Notes on a minibinder for a DUF4376 domain-containing protein

The target was a DUF4376 domain-containing protein from Rhodospirillales, possibly represented here by a single domain.

Target sequence: MPTITKIAKLTSPLRQIRFEAERRITKGIFVNGSPFRCDEVSSQRVGEIVQAFADELIDEDGVRFATAAGVLMTLTSEAQARLIFDAMRHYRQACLAVSAQLQTDPPTVISDDAHWPVPESVTV

Starting binder, 64 residues: QKIDASKYKTLQERAAVLQKAYISMSSEEFDRSIALNKKKQAGKSFTEDEAFAATIEAVNEVLQ

Folding the sequences together gives this model.
Amino acid sequence: MPTITKIAKLTSPLRQIRFEAERRITKGIFVNGSPFRCDEVSSQRVGEIVQAFADELIDEDGVRFATAAGVLMTLTSEAQARLIFDAMRHYRQACLAVSAQLQTDPPTVISDDAHWPVPESVTV
Amino acid sequence: QKIDASKYKTLQERAAVLQKAYISMSSEEFDRSIALNKKKQAGKSFTEDEAFAATIEAVNEVLQ
């Protein structure tokens, strides 16, 4: 009766697909050529910047923020912040959609770039 | 091959060379590049030109 225990120890392809999506979301998009994470925390922080611009809480000196590589940049308008925010959301949503689709019929090579969205590139 | 930071002056040129470099990296190289760049820039106030140069240094150290 050990067969069920052996099966339960196998890494499920569904878990592998979800892990691959999260890996790609965490690696993120490119902002001014530098990688920018699209995880939930990063998305929330950029969304807060967009809201702060919309509420006129940011003066003409703007706000500084950092990419995943630690590159500092300055946003001086709601439009710049929204451009980044929208690209982050689009990429995250695209990765999650591919994850859902692949989970219905898992491919042999889950990490093949051909399955997954190309990271967006934003210049501000 | 080492990237010469002084050859890239505009935002578009800098963004393109950096994106090309990061895309070419293995996962291990990518993580090392991020960590090195954070160290180079930690606790410092850099101009955009200085930050780009430091970023290129980190990329070059990883891709050697």

The starting design met the target with two helices. On the first, binder Leu11 and Ala15 lay against the target's loop residue Asn32, with Leu11 also reaching Thr123, while binder Leu18 covered Gly33. Binder Gln19, Tyr22 and Ile23 gathered around the target's strand residue Phe30; Gln19 also hydrogen-bonded to Ser121, and Tyr22 touched Pro35.

On the second helix, the binder's own Phe30 met target Lys27 and Pro35, and binder Ile34 met Pro35, Ala68 and Ala69. Binder Lys38 rested on target Ala69, near the like charge of Arg37.

All structures and binding effects here were computed, and would need experiments to confirm them. Each candidate carried one binder substitution and was compared with the baseline, the best design up to that point.

1. The binder was changed by p.Leu18Phe, replacing the leucine that covered target Gly33. What followed for predicted binding was impairment. The candidate could not be placed reliably on the target. Glycine lets a partner approach its backbone closely, and a rigid ring may have been too bulky for that approach.

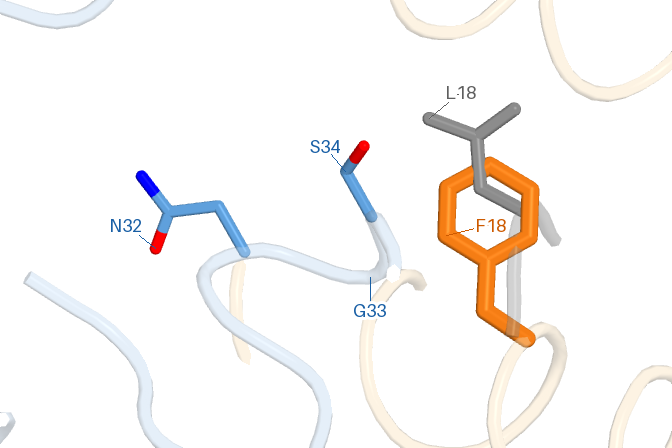
The p.Leu18Phe site near target Asn32, Gly33 and Ser34, with the old side chain gray, the new one orange and target residues blue. Throughout, dashed lines are the polar contacts of just the one model drawn; the description keeps to bonds found in a majority of the models.

2. The substitution p.Ala15Val enlarged the small side chain lying against target Asn32. The computed binding call was a loss, and the position of the binder became uncertain. Valine branches right beside the backbone and suits a helix less well than alanine, either of which could have disturbed this contact.

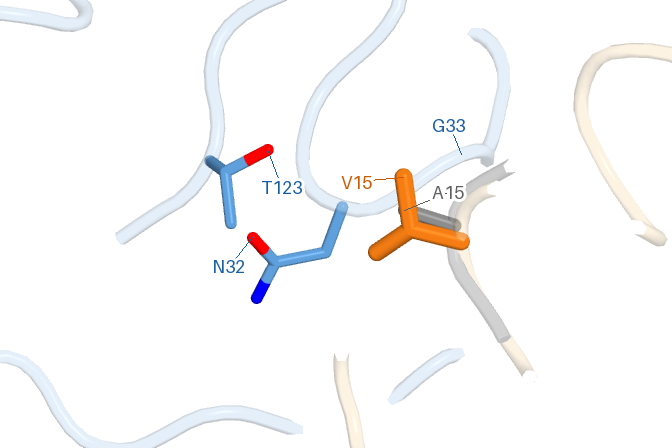
The p.Ala15Val site with target Asn32, Gly33 and Thr123.

3. In p.Gln19Asp, the original glutamine had touched target Phe30 and hydrogen-bonded to Ser121. Benchmarked against the baseline, the candidate ranked lower for predicted binding. No dependable arrangement emerged. Aspartate is shorter and cannot ordinarily donate a hydrogen bond, so it may have missed the serine while bringing a charge beside an aromatic ring.

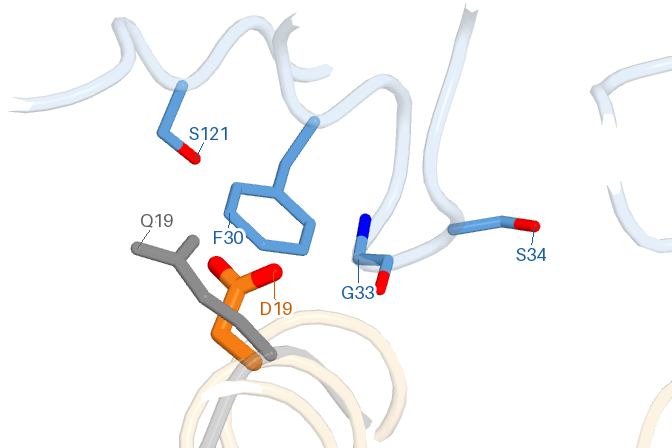
The p.Gln19Asp variant overlaid on the baseline pose, near target Phe30, Gly33 and Ser121.

4. Binder Asn37, on the second helix, only grazed target Ala69 and Val71. With p.Asn37Trp, the binder was expected to bind about as well as before. The tryptophan lay against target Ala69 and Gly70 and hydrogen-bonded to the Ala69 backbone. This edge evidently had room for a large ring, but the added contacts brought no clear benefit, and the substitution was not kept.

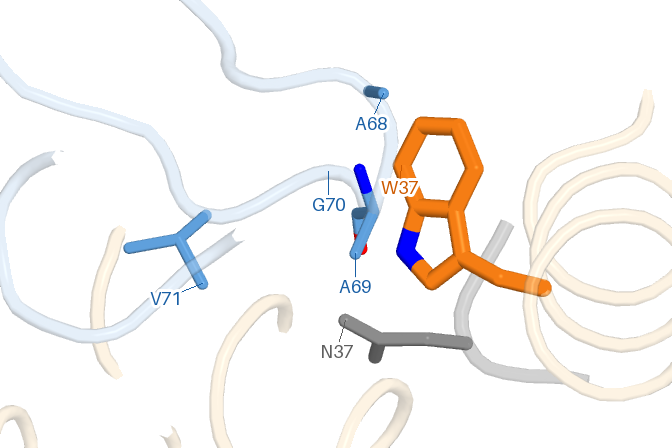
The p.Asn37Trp site with target Ala68, Ala69, Gly70 and Val71.

5. The substitution p.Ala15Tyr put an aromatic ring where alanine had touched target Asn32. Introducing it gave essentially no shift in modelled binding. Tyr15 met target Asn32 and Gly33, and the backbone of binder Met25 gained a hydrogen bond to target Lys27. However, binder Leu11 lost Asn32 and Thr123, and binder Leu18 lost Gly33. The ring seemed to take over its neighbors' contacts in a roughly even exchange, and the baseline kept alanine.

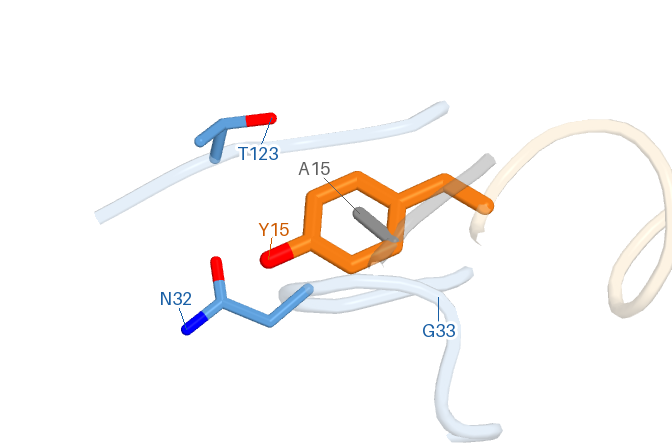
The p.Ala15Tyr site with target Asn32, Gly33 and Thr123.

6. Next, p.Ala15Gln replaced the same alanine beside target Asn32 with a flexible amide. Once it was made, recognition of the target was predicted to deteriorate. The complex was too uncertain to read contacts from. Two amides can hydrogen-bond, but glutamine may have crowded the loop without offering tyrosine's broad, flat surface in return.

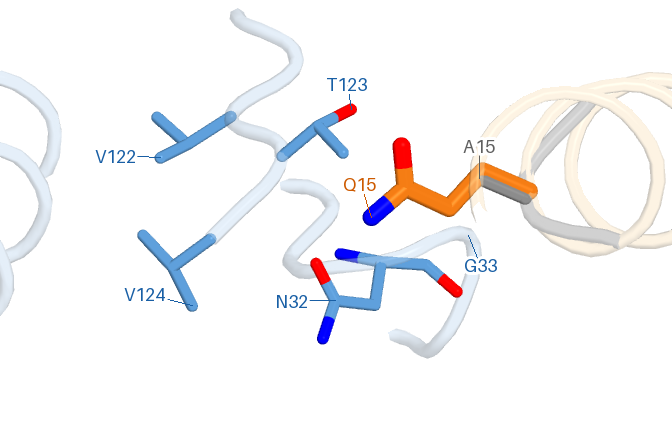
The p.Ala15Gln variant overlaid on the baseline pose, near target Asn32, Gly33 and Thr123.

7. The binder was changed by p.Ala15Leu, again at the alanine facing target Asn32. The computed consequence was impaired binding, with no well-defined placement. Leucine is comfortable in a helix, so helix preference alone could not account for the results here. Its forked shape perhaps fitted poorly against the loop.

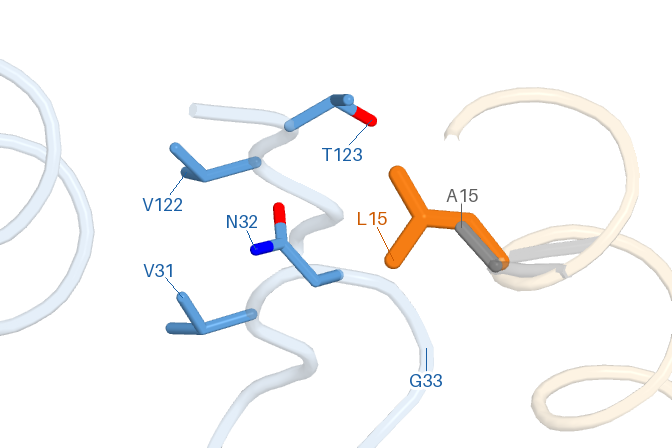
The p.Ala15Leu variant overlaid on the baseline pose, near target Val31, Asn32 and Gly33.

8. The substitution p.Leu11Phe exchanged the leucine touching target Asn32 and Thr123 for an aromatic residue. The predicted binding call was a loss, and the binder had no trustworthy position. Since both side chains are nonpolar, the difference probably lay in shape, with a stiff ring adapting less readily to these loops.

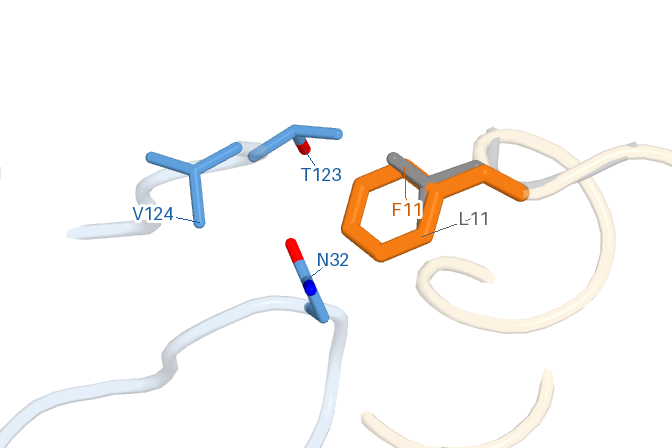
The p.Leu11Phe variant overlaid on the baseline pose, near target Asn32, Thr123 and Val124.

9. Binder Ile23 had rested against the ring of target Phe30, and p.Ile23Asp made it acidic. Against the baseline, this candidate ranked lower for computed binding. Its docking was unresolved. A carboxylate is costly to remove from water and would likely make a poor cover for a hydrophobic ring.

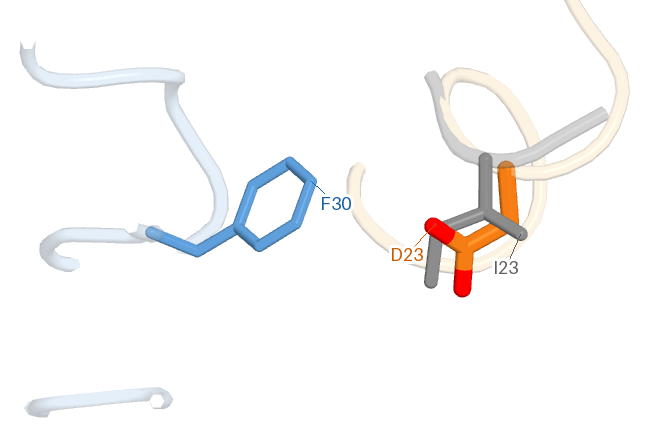
The p.Ile23Asp variant overlaid on the baseline pose, beside target Phe30.

10. With p.Leu11Tyr, the leucine against target Asn32 and Thr123 became a ring bearing a hydroxyl. The binder was predicted to hold the target less avidly, and no convincing complex formed in the model. The hydroxyl could in principle pair with either polar residue, but it apparently did not offset the ring's bulk.

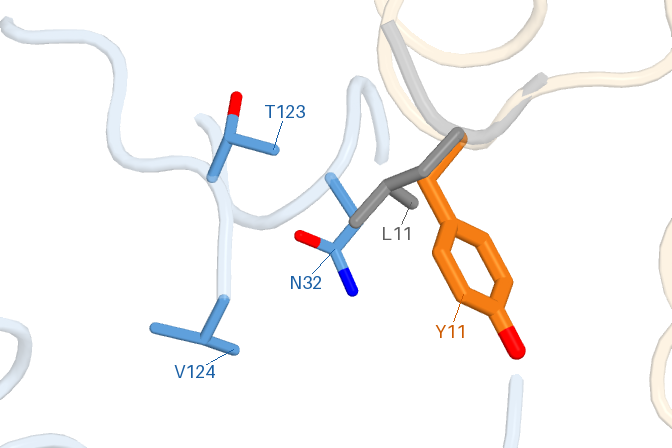
The p.Leu11Tyr variant overlaid on the baseline pose, near target Asn32, Thr123 and Val124.

11. The substitution p.Leu11Asp shortened and charged the side chain that had met target Asn32 and Thr123. Introducing it brought a decline in predicted binding, leaving the binder's orientation in doubt. Polar residues still present carbon surfaces, and leucine may have covered these in a way aspartate could not.

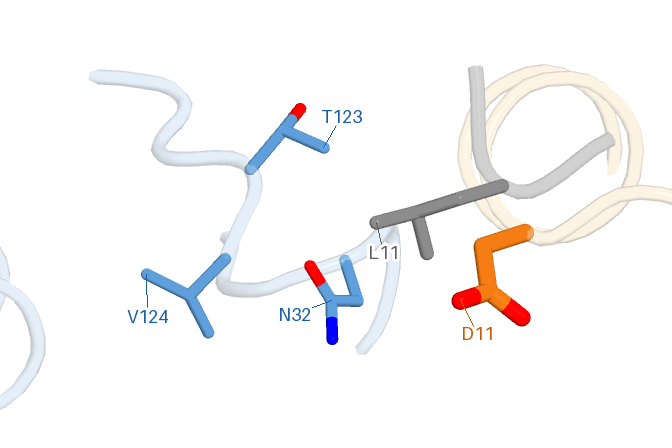
The p.Leu11Asp site with target Asn32, Thr123 and Val124.

12. In p.Ala15Ile, the alanine next to target Asn32 gave way to isoleucine. Recognition was expected to deteriorate, and the contacts could not be assigned with confidence. Like valine, isoleucine carries bulk close to the backbone. Because the larger tyrosine had been tolerated, shape seemed to matter more here than volume alone.

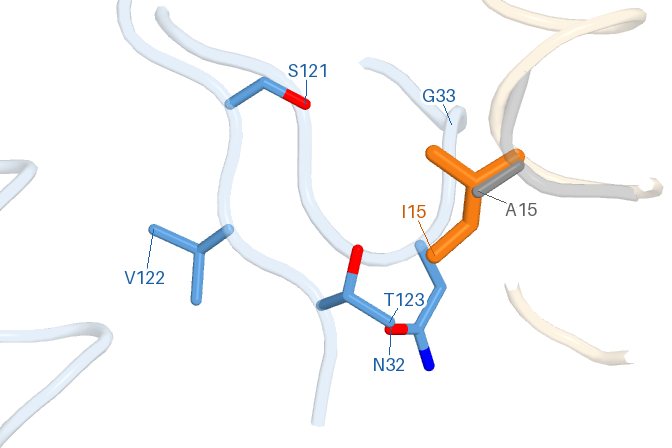
The p.Ala15Ile variant overlaid on the baseline pose, near target Asn32, Gly33 and Thr123.

13. The binder was changed by p.Tyr22Arg, removing a ring that had touched target Phe30 and Pro35. What followed in the prediction was impaired binding, without a reliable geometry. Aromatic rings sit well against both phenylalanine and proline, and a flexible, charged arginine probably could not reproduce that fit.

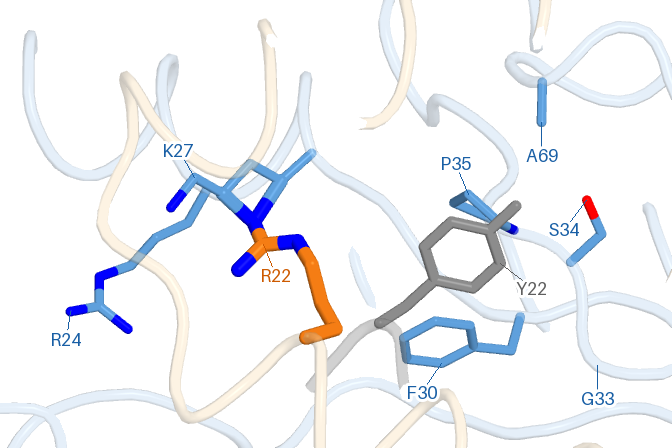
The p.Tyr22Arg site with target residues including Lys27, Phe30 and Pro35.

14. The substitution p.Tyr22Leu put a smaller, aliphatic side chain where tyrosine had met target Phe30 and Pro35. The computed call was a loss of binding strength, and the placement remained ambiguous. Hydrophobicity alone thus seemed insufficient, suggesting a role for tyrosine's reach, flat face or hydroxyl.

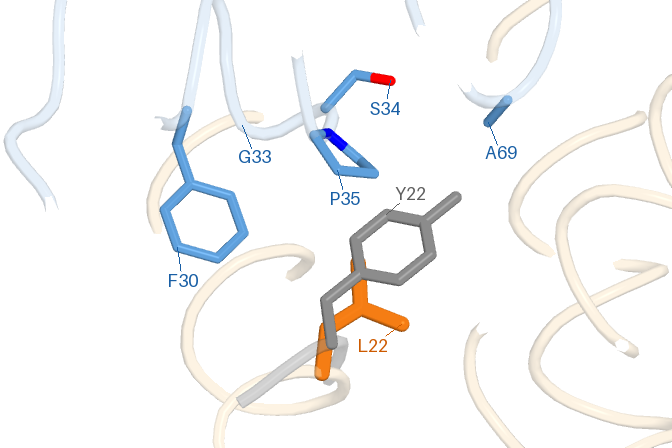
The p.Tyr22Leu variant overlaid on the baseline pose, near target Phe30, Ser34 and Pro35.

15. With p.Tyr22Gly, the side chain contacting target Phe30 and Pro35 was removed altogether. Benchmarked against the baseline, the candidate ranked lower for modelled binding. It found no settled position. Glycine would be expected to leave this patch uncovered and might also loosen the helix.

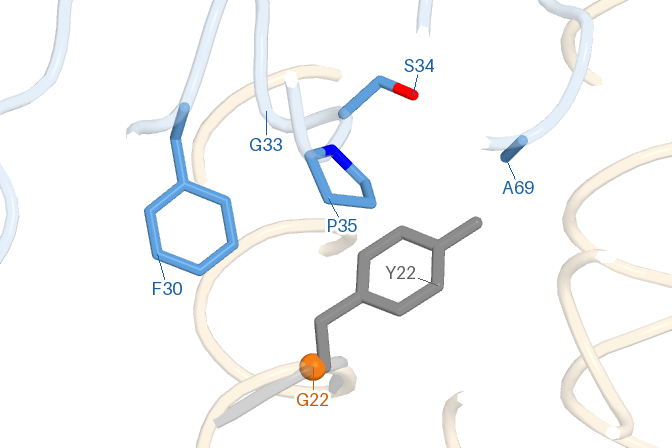
The p.Tyr22Gly variant overlaid on the baseline pose, near target Phe30, Ser34 and Pro35.

16. The substitution p.Leu11Glu placed a longer acid than aspartate at the contact with target Asn32 and Thr123. The binder was predicted to bind less avidly, and its fit could not be established. Extra reach did not rescue a charged residue; together with the aromatic candidates, this suggested a preference for moderate, nonpolar bulk.

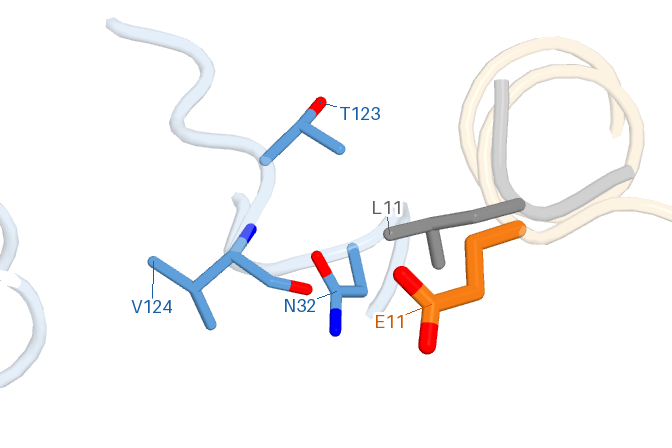
The p.Leu11Glu site with target Asn32, Thr123 and Val124.

17. Binder Ile34 had touched target Pro35, Ala68 and Ala69, and p.Ile34Val trimmed it by a methyl group. Introducing this gave a large improvement in predicted binding, and the candidate became the baseline. Val34 retained only Ala69. Elsewhere, binder Leu11 gained target Val124, binder Gln19 gained Gly33, and binder Tyr22 gained Ser34 while losing target Phe30; the binder's Phe30 lost target Lys27. The smaller side chain may have let the helices settle differently, although the contacts did not explain the size of the gain.

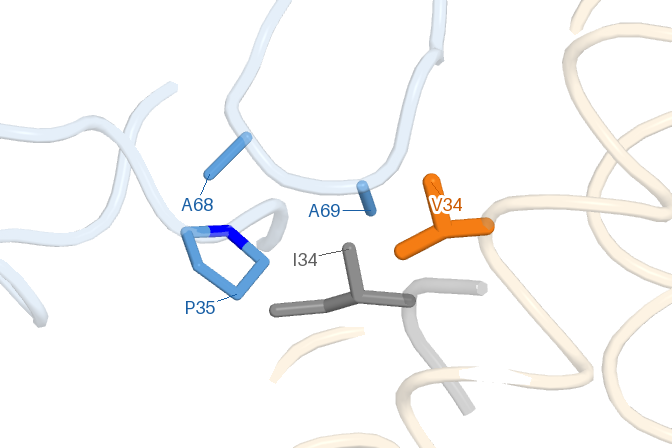
The p.Ile34Val site with target Pro35, Ala68 and Ala69.

18. On this baseline, p.Ile23Asn replaced the isoleucine against target Phe30 with a neutral amide. Recognition was predicted to deteriorate sharply, so isoleucine stayed. Asn23 still touched the ring, while binder Gln41 lost a hydrogen bond to the backbone of target Leu72. Taken with the aspartate result, this suggested that the position needed hydrophobic character and that merely avoiding charge was insufficient.

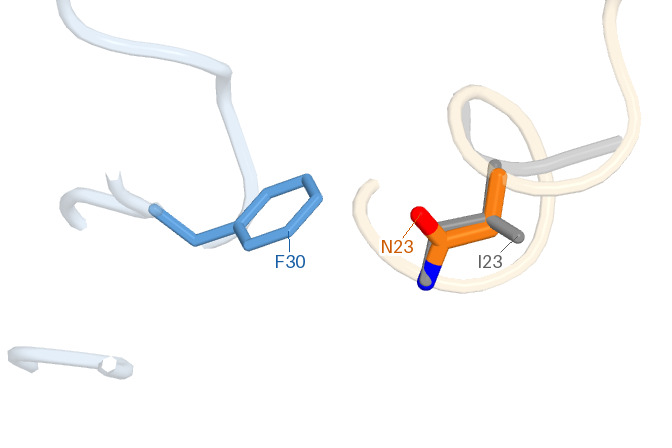
The p.Ile23Asn site beside target Phe30.

19. The binder was changed by p.Gln41Leu, replacing the glutamine that hydrogen-bonded to the backbone of target Leu72. What followed was an enhancement of computed binding, and the substitution was kept. Leu41 lay against target Val71. Binder Tyr22 regained target Phe30, binder Phe30 regained target Lys27, and binder Ser27 hydrogen-bonded to target Arg23. Meanwhile, binder Leu11 lost target Val124, and binder Gln19 lost its contact and backbone hydrogen bond with target Gly33. A nonpolar pairing plausibly outweighed a hydrogen bond that water could also supply, though the wider rearrangement may have contributed.

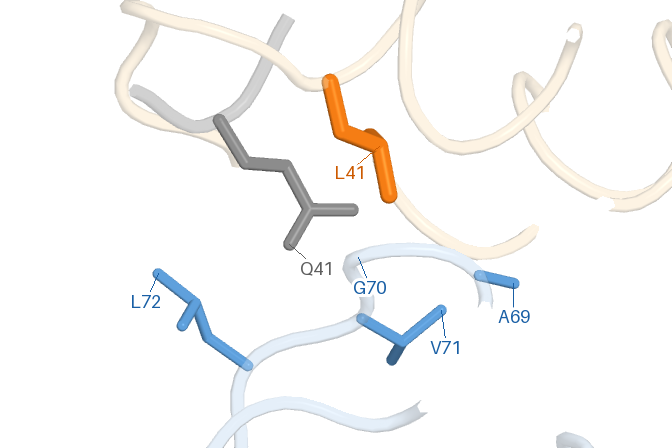
The p.Gln41Leu site with target Ala69, Gly70, Val71 and Leu72.

The best design overall combined p.Ile34Val and p.Gln41Leu. Its predicted binding was far better than that of the starting design, and its interface was modelled with confidence.

Final binder: QKIDASKYKTLQERAAVLQKAYISMSSEEFDRSVALNKKKLAGKSFTEDEAFAATIEAVNEVLQ

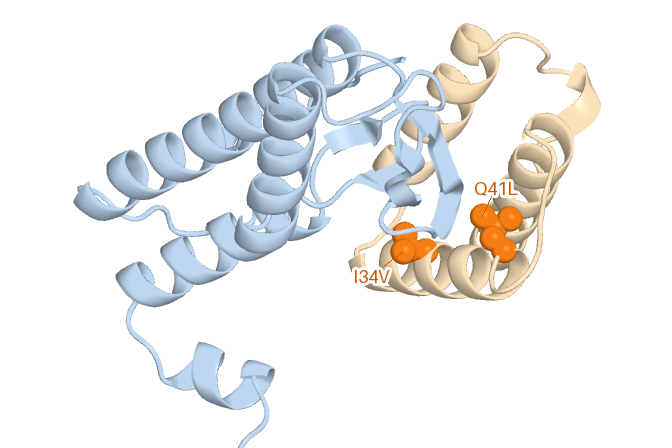
The whole final complex, with the target pale blue, the binder pale orange and the side chains that differ from the start as orange spheres.

For this target, the predictions favored a first helix that covered the target's Phe30 and Pro35 with the aromatic binder Tyr22, joined at Phe30 by the hydrophobic Ile23 and by Gln19, long enough to hydrogen-bond to target Ser121. Along the target's Asn32 and Gly33, they favored leucines at binder positions 11 and 18 with alanine at 15, where tyrosine was merely tolerated.

On the second helix, they favored a compact valine at 34, against target Ala68 and Ala69 in the final model, and a nonpolar leucine at 41, against target Val71. Binder Ser27, Phe30 and Lys38 also contributed contacts, the last including a backbone hydrogen bond to target Ala69, but their preferences were untested. Binder position 37 accepted tryptophan without benefit.

The predictions argued against rings or acids at binder position 11, branched aliphatics or glutamine at 15, phenylalanine at 18, aspartate at 19, loss of the ring at 22, and small polar residues at 23. Overall, they favored well-fitted, mostly nonpolar side chains over added bulk or charge.